Q: The target is TnpV protein from the Terrabacteria group.

Target sequence: MGKYGILRLHFIAQDKQALYETLLMTNKLTYHLLLVSDSCESLYKILMDDYIKNDERLSEKNKELNPLEWTKLMNNYKNMAEEIVLNEYVFV

Starting minibinder: SMSVAEQARALIAKAKRILAEVETEEDDDVAKAKLYSLLDEIISFLRKHNGLEPDLRKELHRLLMKTVKELYRVYDREERRERRRGRQ

Backbone model:
């Protein structure tokens, strides 16, 4: 299920209560959370692969030469990817 | 056999105990395993016992949300450690 699945559960239980109750009563809640989690992980991977492919500052060479800046940039991209994923699949 | 209400009260007590144990659990994988097992147990109980007494149902939902919050906290802590070590 993972982080995205538990965030989805939290969101629907608070802000989409009718959906939450329907999924719970029809025995589809776990399936829904797994589907959301899989969609999130897939999109996150696609975004991160694209960022790494298109930004030379994320290269292994730059990691060796500028490890602190490389890490800060990588973490910024991770934050960007996560925000997109959450808004696409979790907080809807 | 135990009534549904007695089963619910037993699960509530178990949930509170597990949540307390997780507060001091240093192993993230062990903490997650306990919390996911508890999460599944609460969800299964709520689904199986739709006619549960309202106060007991409300308490189980509260504990479900607390379990979710603790899972997120463990993931957040784990991720912070990974990002600090991300170049390793």
């Amino acid at each position: 299920m993972g982080k995205y699945g538990i965030l989805r559960l939290h969101f629907i239980a608070q802000d989409k209560q009718a959906l939450y109750e329907t999924l719970l009563m029809t025995n589809k809640l776990t399936y829904h959370l797994l589907l959301v989690s899989d969609s999130c992980e897939s999109l996150y991977k696609i975004l991160m692969d694209d960022y790494i492919k298109n930004d030379e500052r994320l290269s292994e060479k730059n990691k060796e030469l500028n490890p602190l800046e490389w890490t800060k940039l990588m973490n910024n991209y991770k934050n960007m990817a996560e925000e997109i994923v959450l808004n696409e699949y979790v907080f809807v | 056999s135990m009534s549904v209400a007695e089963q619910a009260r037993a699960l509530i007590a178990k949930a509170k105990r597990i949540l307390a144990e997780v507060e001091t659990e240093e192993d993230d994988d062990v903490a997650k395993a306990k919390l996911y097992s508890l999460l599944d147990e609460i969800i299964s109980f709520l689904r199986k016992h739709n006619g549960l007494e309202p106060d007991l149902r409300k308490e189980l939902h509260r504990l479900l949300m607390k379990t979710v919050k603790e899972l997120y906290r463990v993931y957040d802590r784990e991720e912070r450690r990974e990002r600090r070590r991300g170049r390793q």

A: All structures and binding effects here are predictions, as none of these binders has been made or tested.

Q: The first step pairs S44A in binder helix 2 with K69E in helix 3. Neither original residue has a steady target contact. Does the variant lose predicted affinity?

A: No, it gains, and becomes the parent. E69 hydrogen-bonds to target H10, and binder M65 now packs against that histidine. Glutamate plausibly suits it better than lysine, although A44, still without contacts, could contribute.

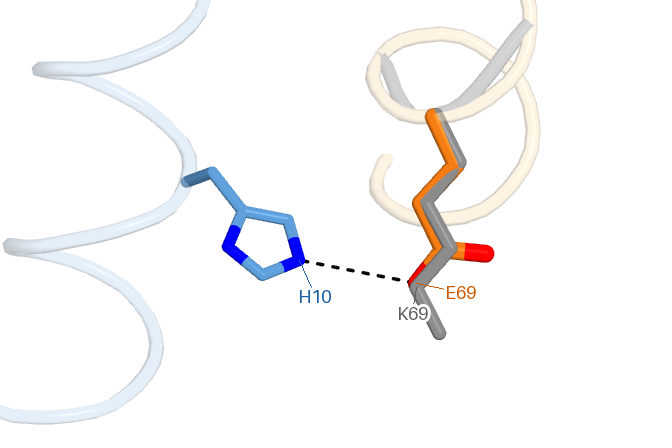
K69E beside target H10, with the old side chain gray, the new one orange and target residues blue. Throughout, dashed lines are the polar contacts of just the one model drawn; the description keeps to bonds found in a majority of the models.

Q: Next come R47E and V68M. R47, in helix 2, packs against and hydrogen-bonds to target N27; V68, in helix 3, rests on target I6, L9 and H10. Is this a predicted improvement?

A: No, a large step backward. E47 reaches target L24, N27 and the L29 backbone. M68 keeps valine's partners, but binder E69 loses its hydrogen bond and Y72 leaves target K3. Methionine may crowd helix 3, though either substitution could be responsible.

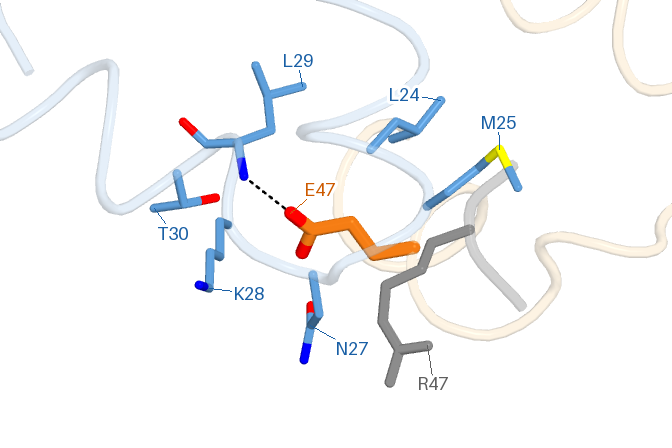
R47E with target L24, N27, L29 and their neighbors.

Q: In helix 3, L64 grazes target Y20, while R83 lies against target N75 and K78 and hydrogen-bonds to N79. How would you classify L64A with R83E?

A: Strongly affinity-reducing in the model. A64 makes no steady contact, and E83 retains only target N75. Lost hydrophobic bulk, the lost hydrogen bond or a negative charge near target E82 might each matter.

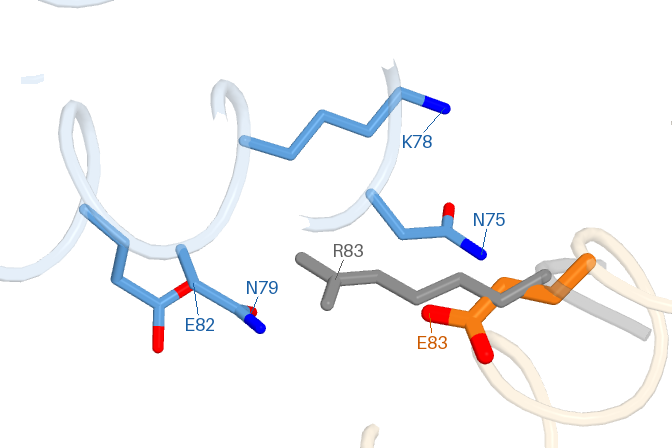
R83E with target N75, K78, N79 and E82.

Q: L71, in helix 3, packs against target I6. Is L71Y predicted to bind more strongly than the parent?

A: No, far more weakly. The complex cannot be placed with confidence, so the new contacts are unknown. Tyrosine may simply be too bulky here.

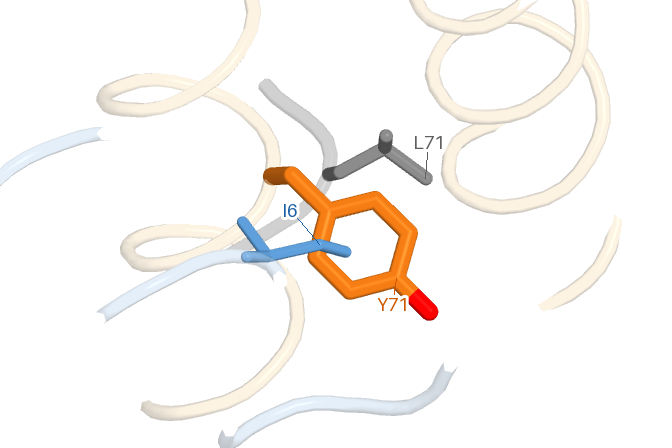
L71Y near target I6.

Q: V68I adds one carbon to the side chain sitting on target I6, L9 and H10. Is predicted affinity lost?

A: Yes, a great deal. I68 no longer packs on target I6, and binder E69 and Y72 lose their links to target H10 and K3. This suggests very little spare room.

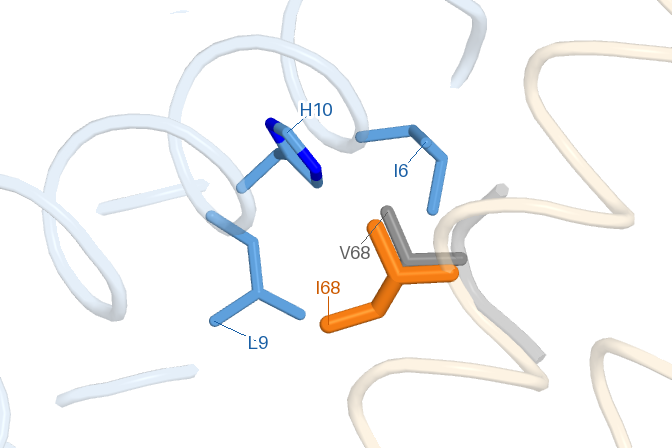
V68I with target I6, L9 and H10.

Q: Now V68F and R83W, changing that same valine and the arginine by target N75, K78 and N79. Is the pair expected to improve on the parent?

A: No, it is much worse. The binder shifts, putting F68 against target M1, L9, L29, T30 and L33, while W83 finds no steady partner. Binder Y36, I43 and R47 lose interactions with target G2, L29 and N27. The phenyl ring probably cannot fit the original arrangement, though W83 may share the blame.

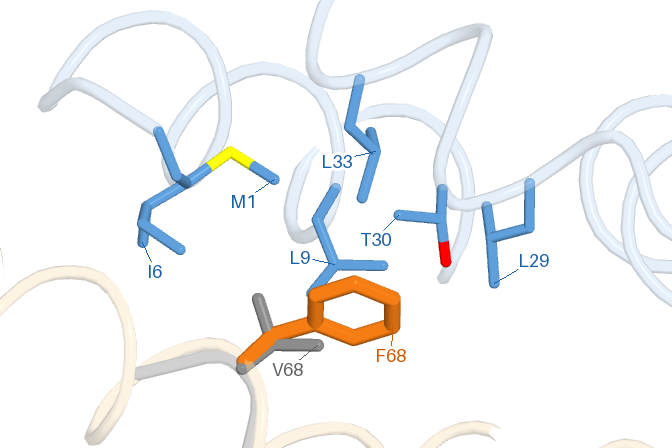
V68F with target M1, I6, L9, L29, T30 and L33, the old binder overlaid on the new pose.

Q: R47S shortens the residue that hydrogen-bonds to target N27. Is it enhancing, reducing or neutral?

A: Affinity-enhancing, by prediction, so S47 joins the parent. It hydrogen-bonds to the backbone of target L24, and binder L39 gains target M1. A small, neutral hydroxyl may let helix 2 settle more comfortably. Binder E69 loses its bond to target H10, so that bond appears dispensable.

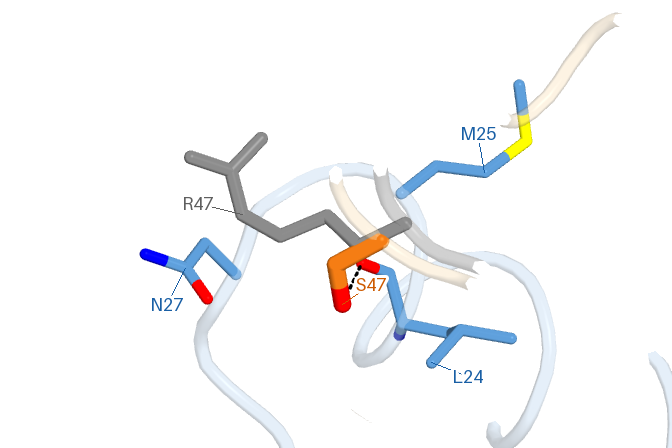
R47S with target L24, M25 and N27.

Q: N50P and Q88T both fall in binder loops. N50 brushes target M25, and Q88 has no steady contact. Is the modelled binding stronger?

A: No, equivalent, and the parent stays. P50 packs against target M25, and T88 against target W70 and M74. These peripheral contacts seem to add little.

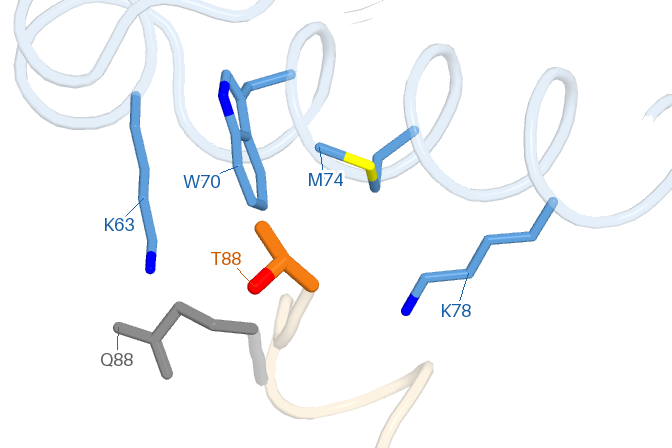
Q88T with target K63, W70, M74 and K78.

Q: V68I returns, now alongside S47, with the valine still on target I6, L9 and H10. Does predicted affinity fall?

A: Yes, sharply again. I68 keeps those partners, and binder L39 and Y72 gain target L9 and H10, but binder Y75 and R83 slip off target G2 and N75. The extra bulk may displace the far end of helix 3.

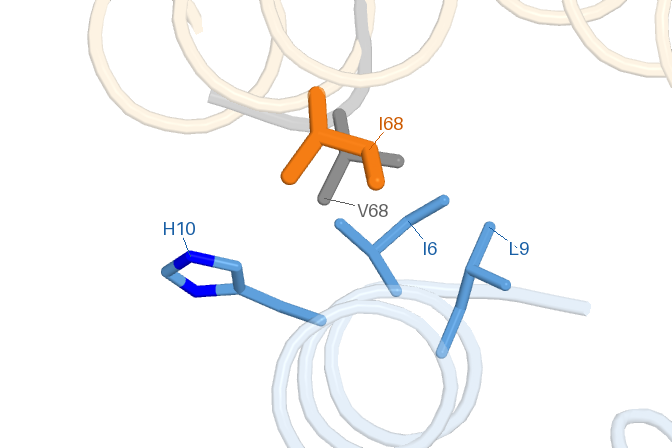
V68I with target I6, L9 and H10.

Q: Y72L is combined with Q88T. Y72, in helix 3, now packs only against target L7, and Q88 has no steady partner. An improvement?

A: Yes, a predicted improvement, and both are carried forward. L72 nestles against target I6, L7 and H10, while T88 only skims target M74 and K78; binder L39 leaves target M1. Leucine likely fits this largely hydrophobic patch better than an aromatic ring, though the pairing leaves the credit uncertain.

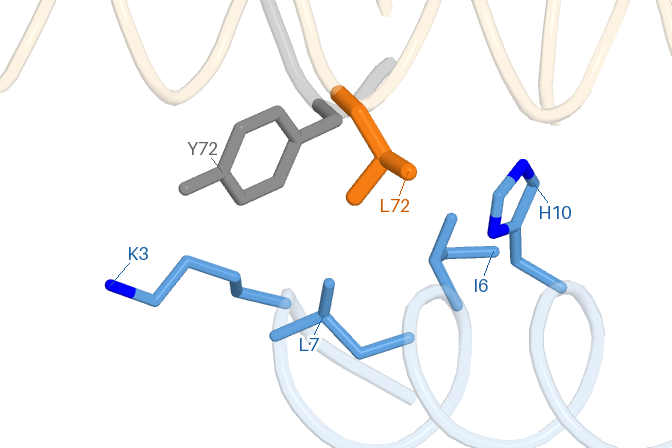
Y72L with target K3, I6, L7 and H10.

Q: In helix 3, L71 touches target I6, and Y75 covers target G2 and K3. How do you classify L71G with Y75Q?

A: Affinity-reducing in the prediction. G71 scarcely reaches target I6, Q75 keeps only K3, and binder L72 loses target H10. New contacts from binder Y36, S47 and L64 do not compensate. Both substitutions remove packing surface, and glycine may also loosen the helix.

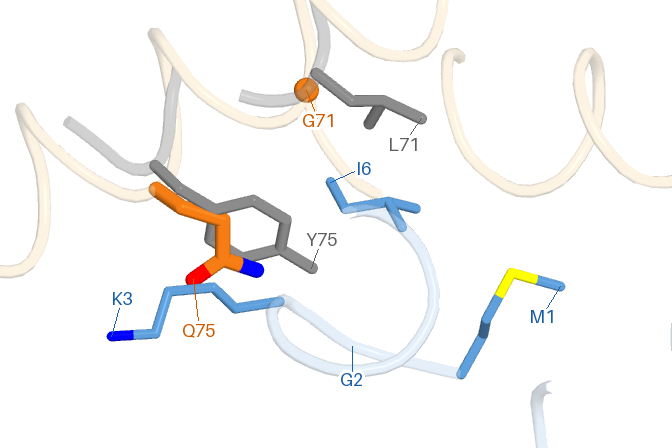
L71G and Y75Q with target M1, G2, K3 and I6.

Q: Next are S47D and R83Y. S47 bonds to the target L24 backbone; R83 touches target N75 and bonds to N79. Is this expected to be a stronger binder?

A: No, weaker. D47 switches to the backbone of target N27, and Y83 keeps N75 but loses the N79 bond. Binder Y75 gains a bond to the target K3 backbone. Either surrendered hydrogen bond could explain the decline.

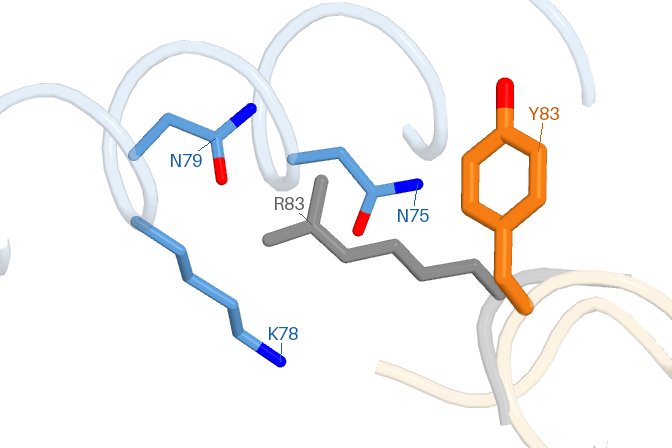
R83Y with target N75, K78 and N79.

Q: L72W replaces the leucine on target I6, L7 and H10. Does it cost predicted affinity?

A: Yes, it does. W72 keeps only target L7, as tyrosine did, although binder L39 regains target M1. Large rings seem unable to settle into this patch.

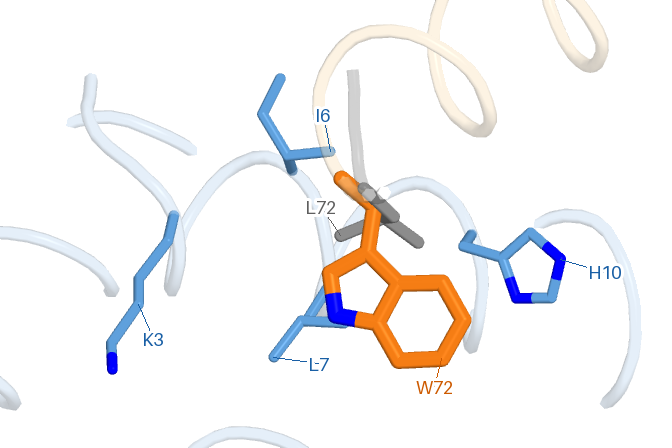
L72W with target K3, I6, L7 and H10.

Q: K16R changes a helix 1 residue with no steady target contact, and T88Q reverts the one skimming target M74 and K78. Does the model favor this over the parent?

A: No, it is on par. R16 stays out of contact, and Q88 just brushes target K78. Since T88 appears expendable, Y72L probably supplied the earlier gain.

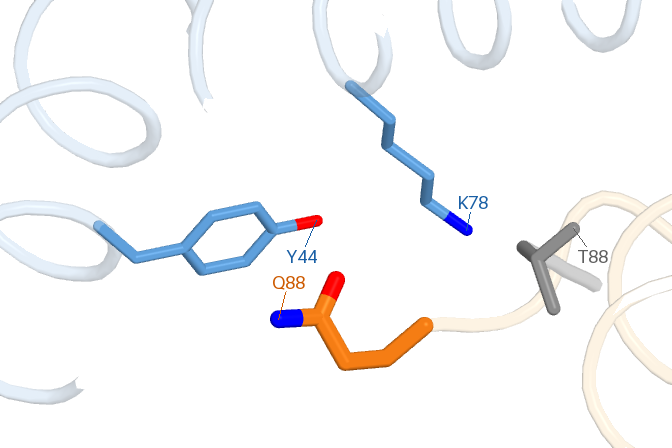
T88Q with target Y44 and K78, the old binder overlaid on the new pose.

Q: Where would you place L64W, at the leucine that grazes target Y20?

A: It is predicted to be strongly affinity-reducing. W64 packs against target L9, A13 and Y20, but binder L46 loses target L24, R57 its salt bridge to target E21, and H61 its hydrogen bond to target Y20. The ring likely wedges that end of the interface open.

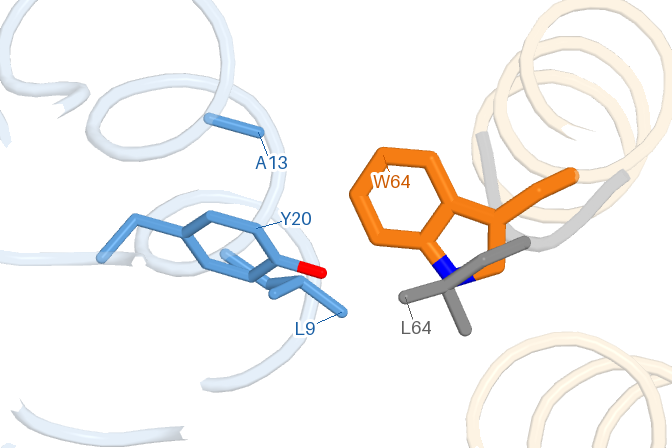
L64W with target L9, A13 and Y20.

Q: M65, in helix 3, lies on target A13, and R87, in the tail, lightly touches target K78. Is M65R with R87N predicted to bind more tightly?

A: No, about equally. R65 has no steady contact, and the N87 backbone bonds to target K78. Binder L39 gains target L9 as V68 loses target I6. The methionine's contact seems inessential.

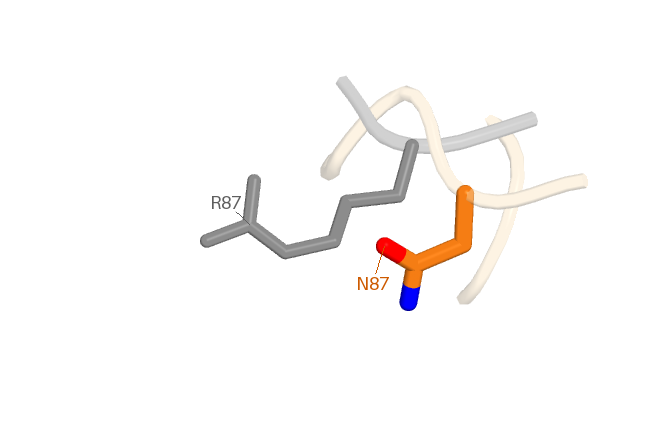
R87N, with no target residue near enough to draw.

Q: T24D changes a helix 1 position without steady target contacts, and V68A shrinks the valine on target I6, L9 and H10. Is predicted affinity lost?

A: No, it is preserved. D24 remains uninvolved, and A68 only grazes target I6 and L9. Binder L64 and M65 close in on target L9, and E69 bonds to target H10 as L72 leaves it. Neighbors can apparently make up for a smaller residue at 68 more easily than accommodate a larger one.

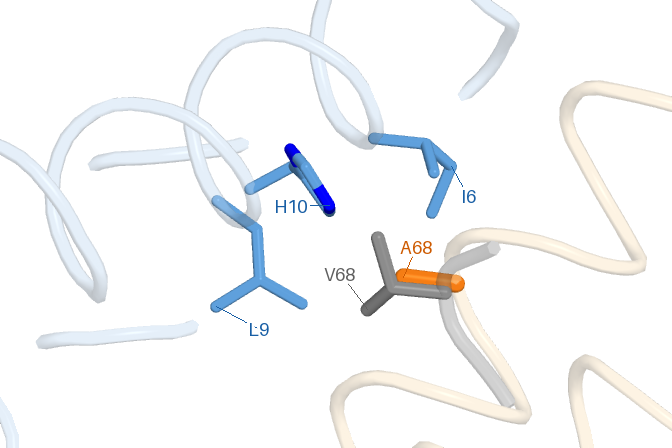
V68A with target I6, L9 and H10.

Q: M65V and R87T revisit the residues on target A13 and near target K78. Is this a computed improvement?

A: No, it is level. V65 lightly meets target H10 and A13, T87 still brushes target K78, and binder L39 and L64 pick up target L9. Both positions again look tolerant.

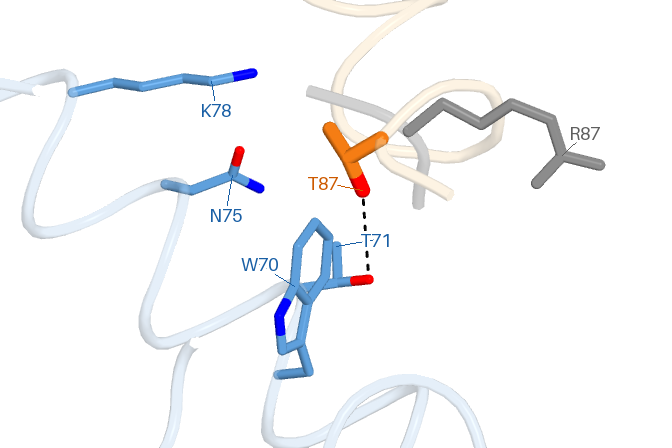
R87T with target W70, T71, N75 and K78.

Q: How would you classify L72M, given leucine's packing on target I6, L7 and H10?

A: Neutral in the prediction, so leucine stays. M72 holds target L7 and H10, though neither it nor binder V68 now packs on target I6. A flexible, nonaromatic hydrophobe seems an adequate substitute.

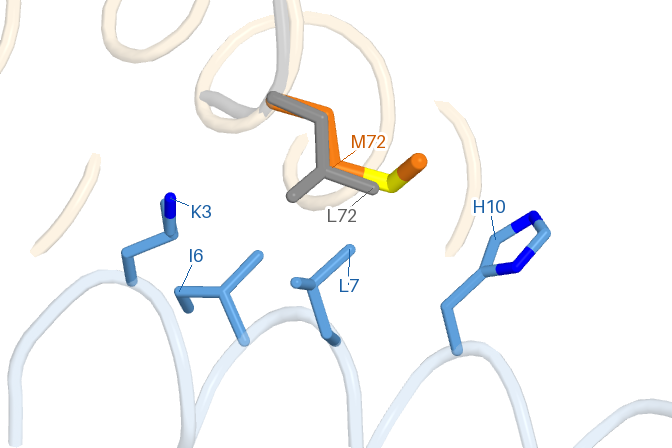
L72M with target K3, I6, L7 and H10.

Q: Which design is best overall?

A: The one carrying S44A, R47S, K69E, Y72L and Q88T. Its predicted binding is far better than the starting design's, and its interface is modelled with confidence.

Final sequence: SMSVAEQARALIAKAKRILAEVETEEDDDVAKAKLYSLLDEIIAFLSKHNGLEPDLRKELHRLLMKTVEELLRVYDREERRERRRGRT

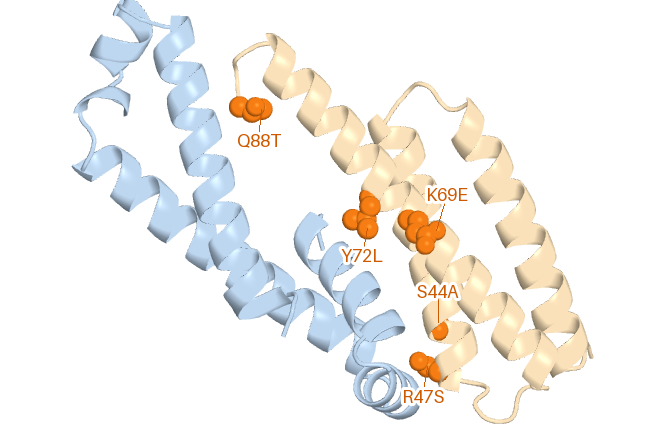
The final complex, with the target pale blue, the binder pale orange and side chains that differ from the start as orange spheres.

Q: What does this target want from a binder?

A: The predictions favor closely fitted hydrophobic side chains on helix 3 against target I6, L7, L9 and H10: valine or alanine at binder position 68, leucine at 71, and leucine or methionine at 72. On helix 2, they favor a small, neutral serine at 47, bonding to the target L24 backbone.

Around that core, binder Y36, I43 and L46 pack on target M1 and I6, L29, and L24, respectively. Binder R57 and E79 form salt bridges with target E21 and K3, and H61 bonds to target Y20. None of these was varied. Binder Y75, over target G2 and K3, and R83, bonded to target N79, look worth keeping, though they were changed only in pairs. Positions 65, 87 and 88 appear forgiving.

The predictions argue against anything larger than valine at 68, against aromatic rings at 64, 71 and 72, and, less certainly, against acids at 47. Added bulk can gain local contacts while costing those that hold the rest of the interface together.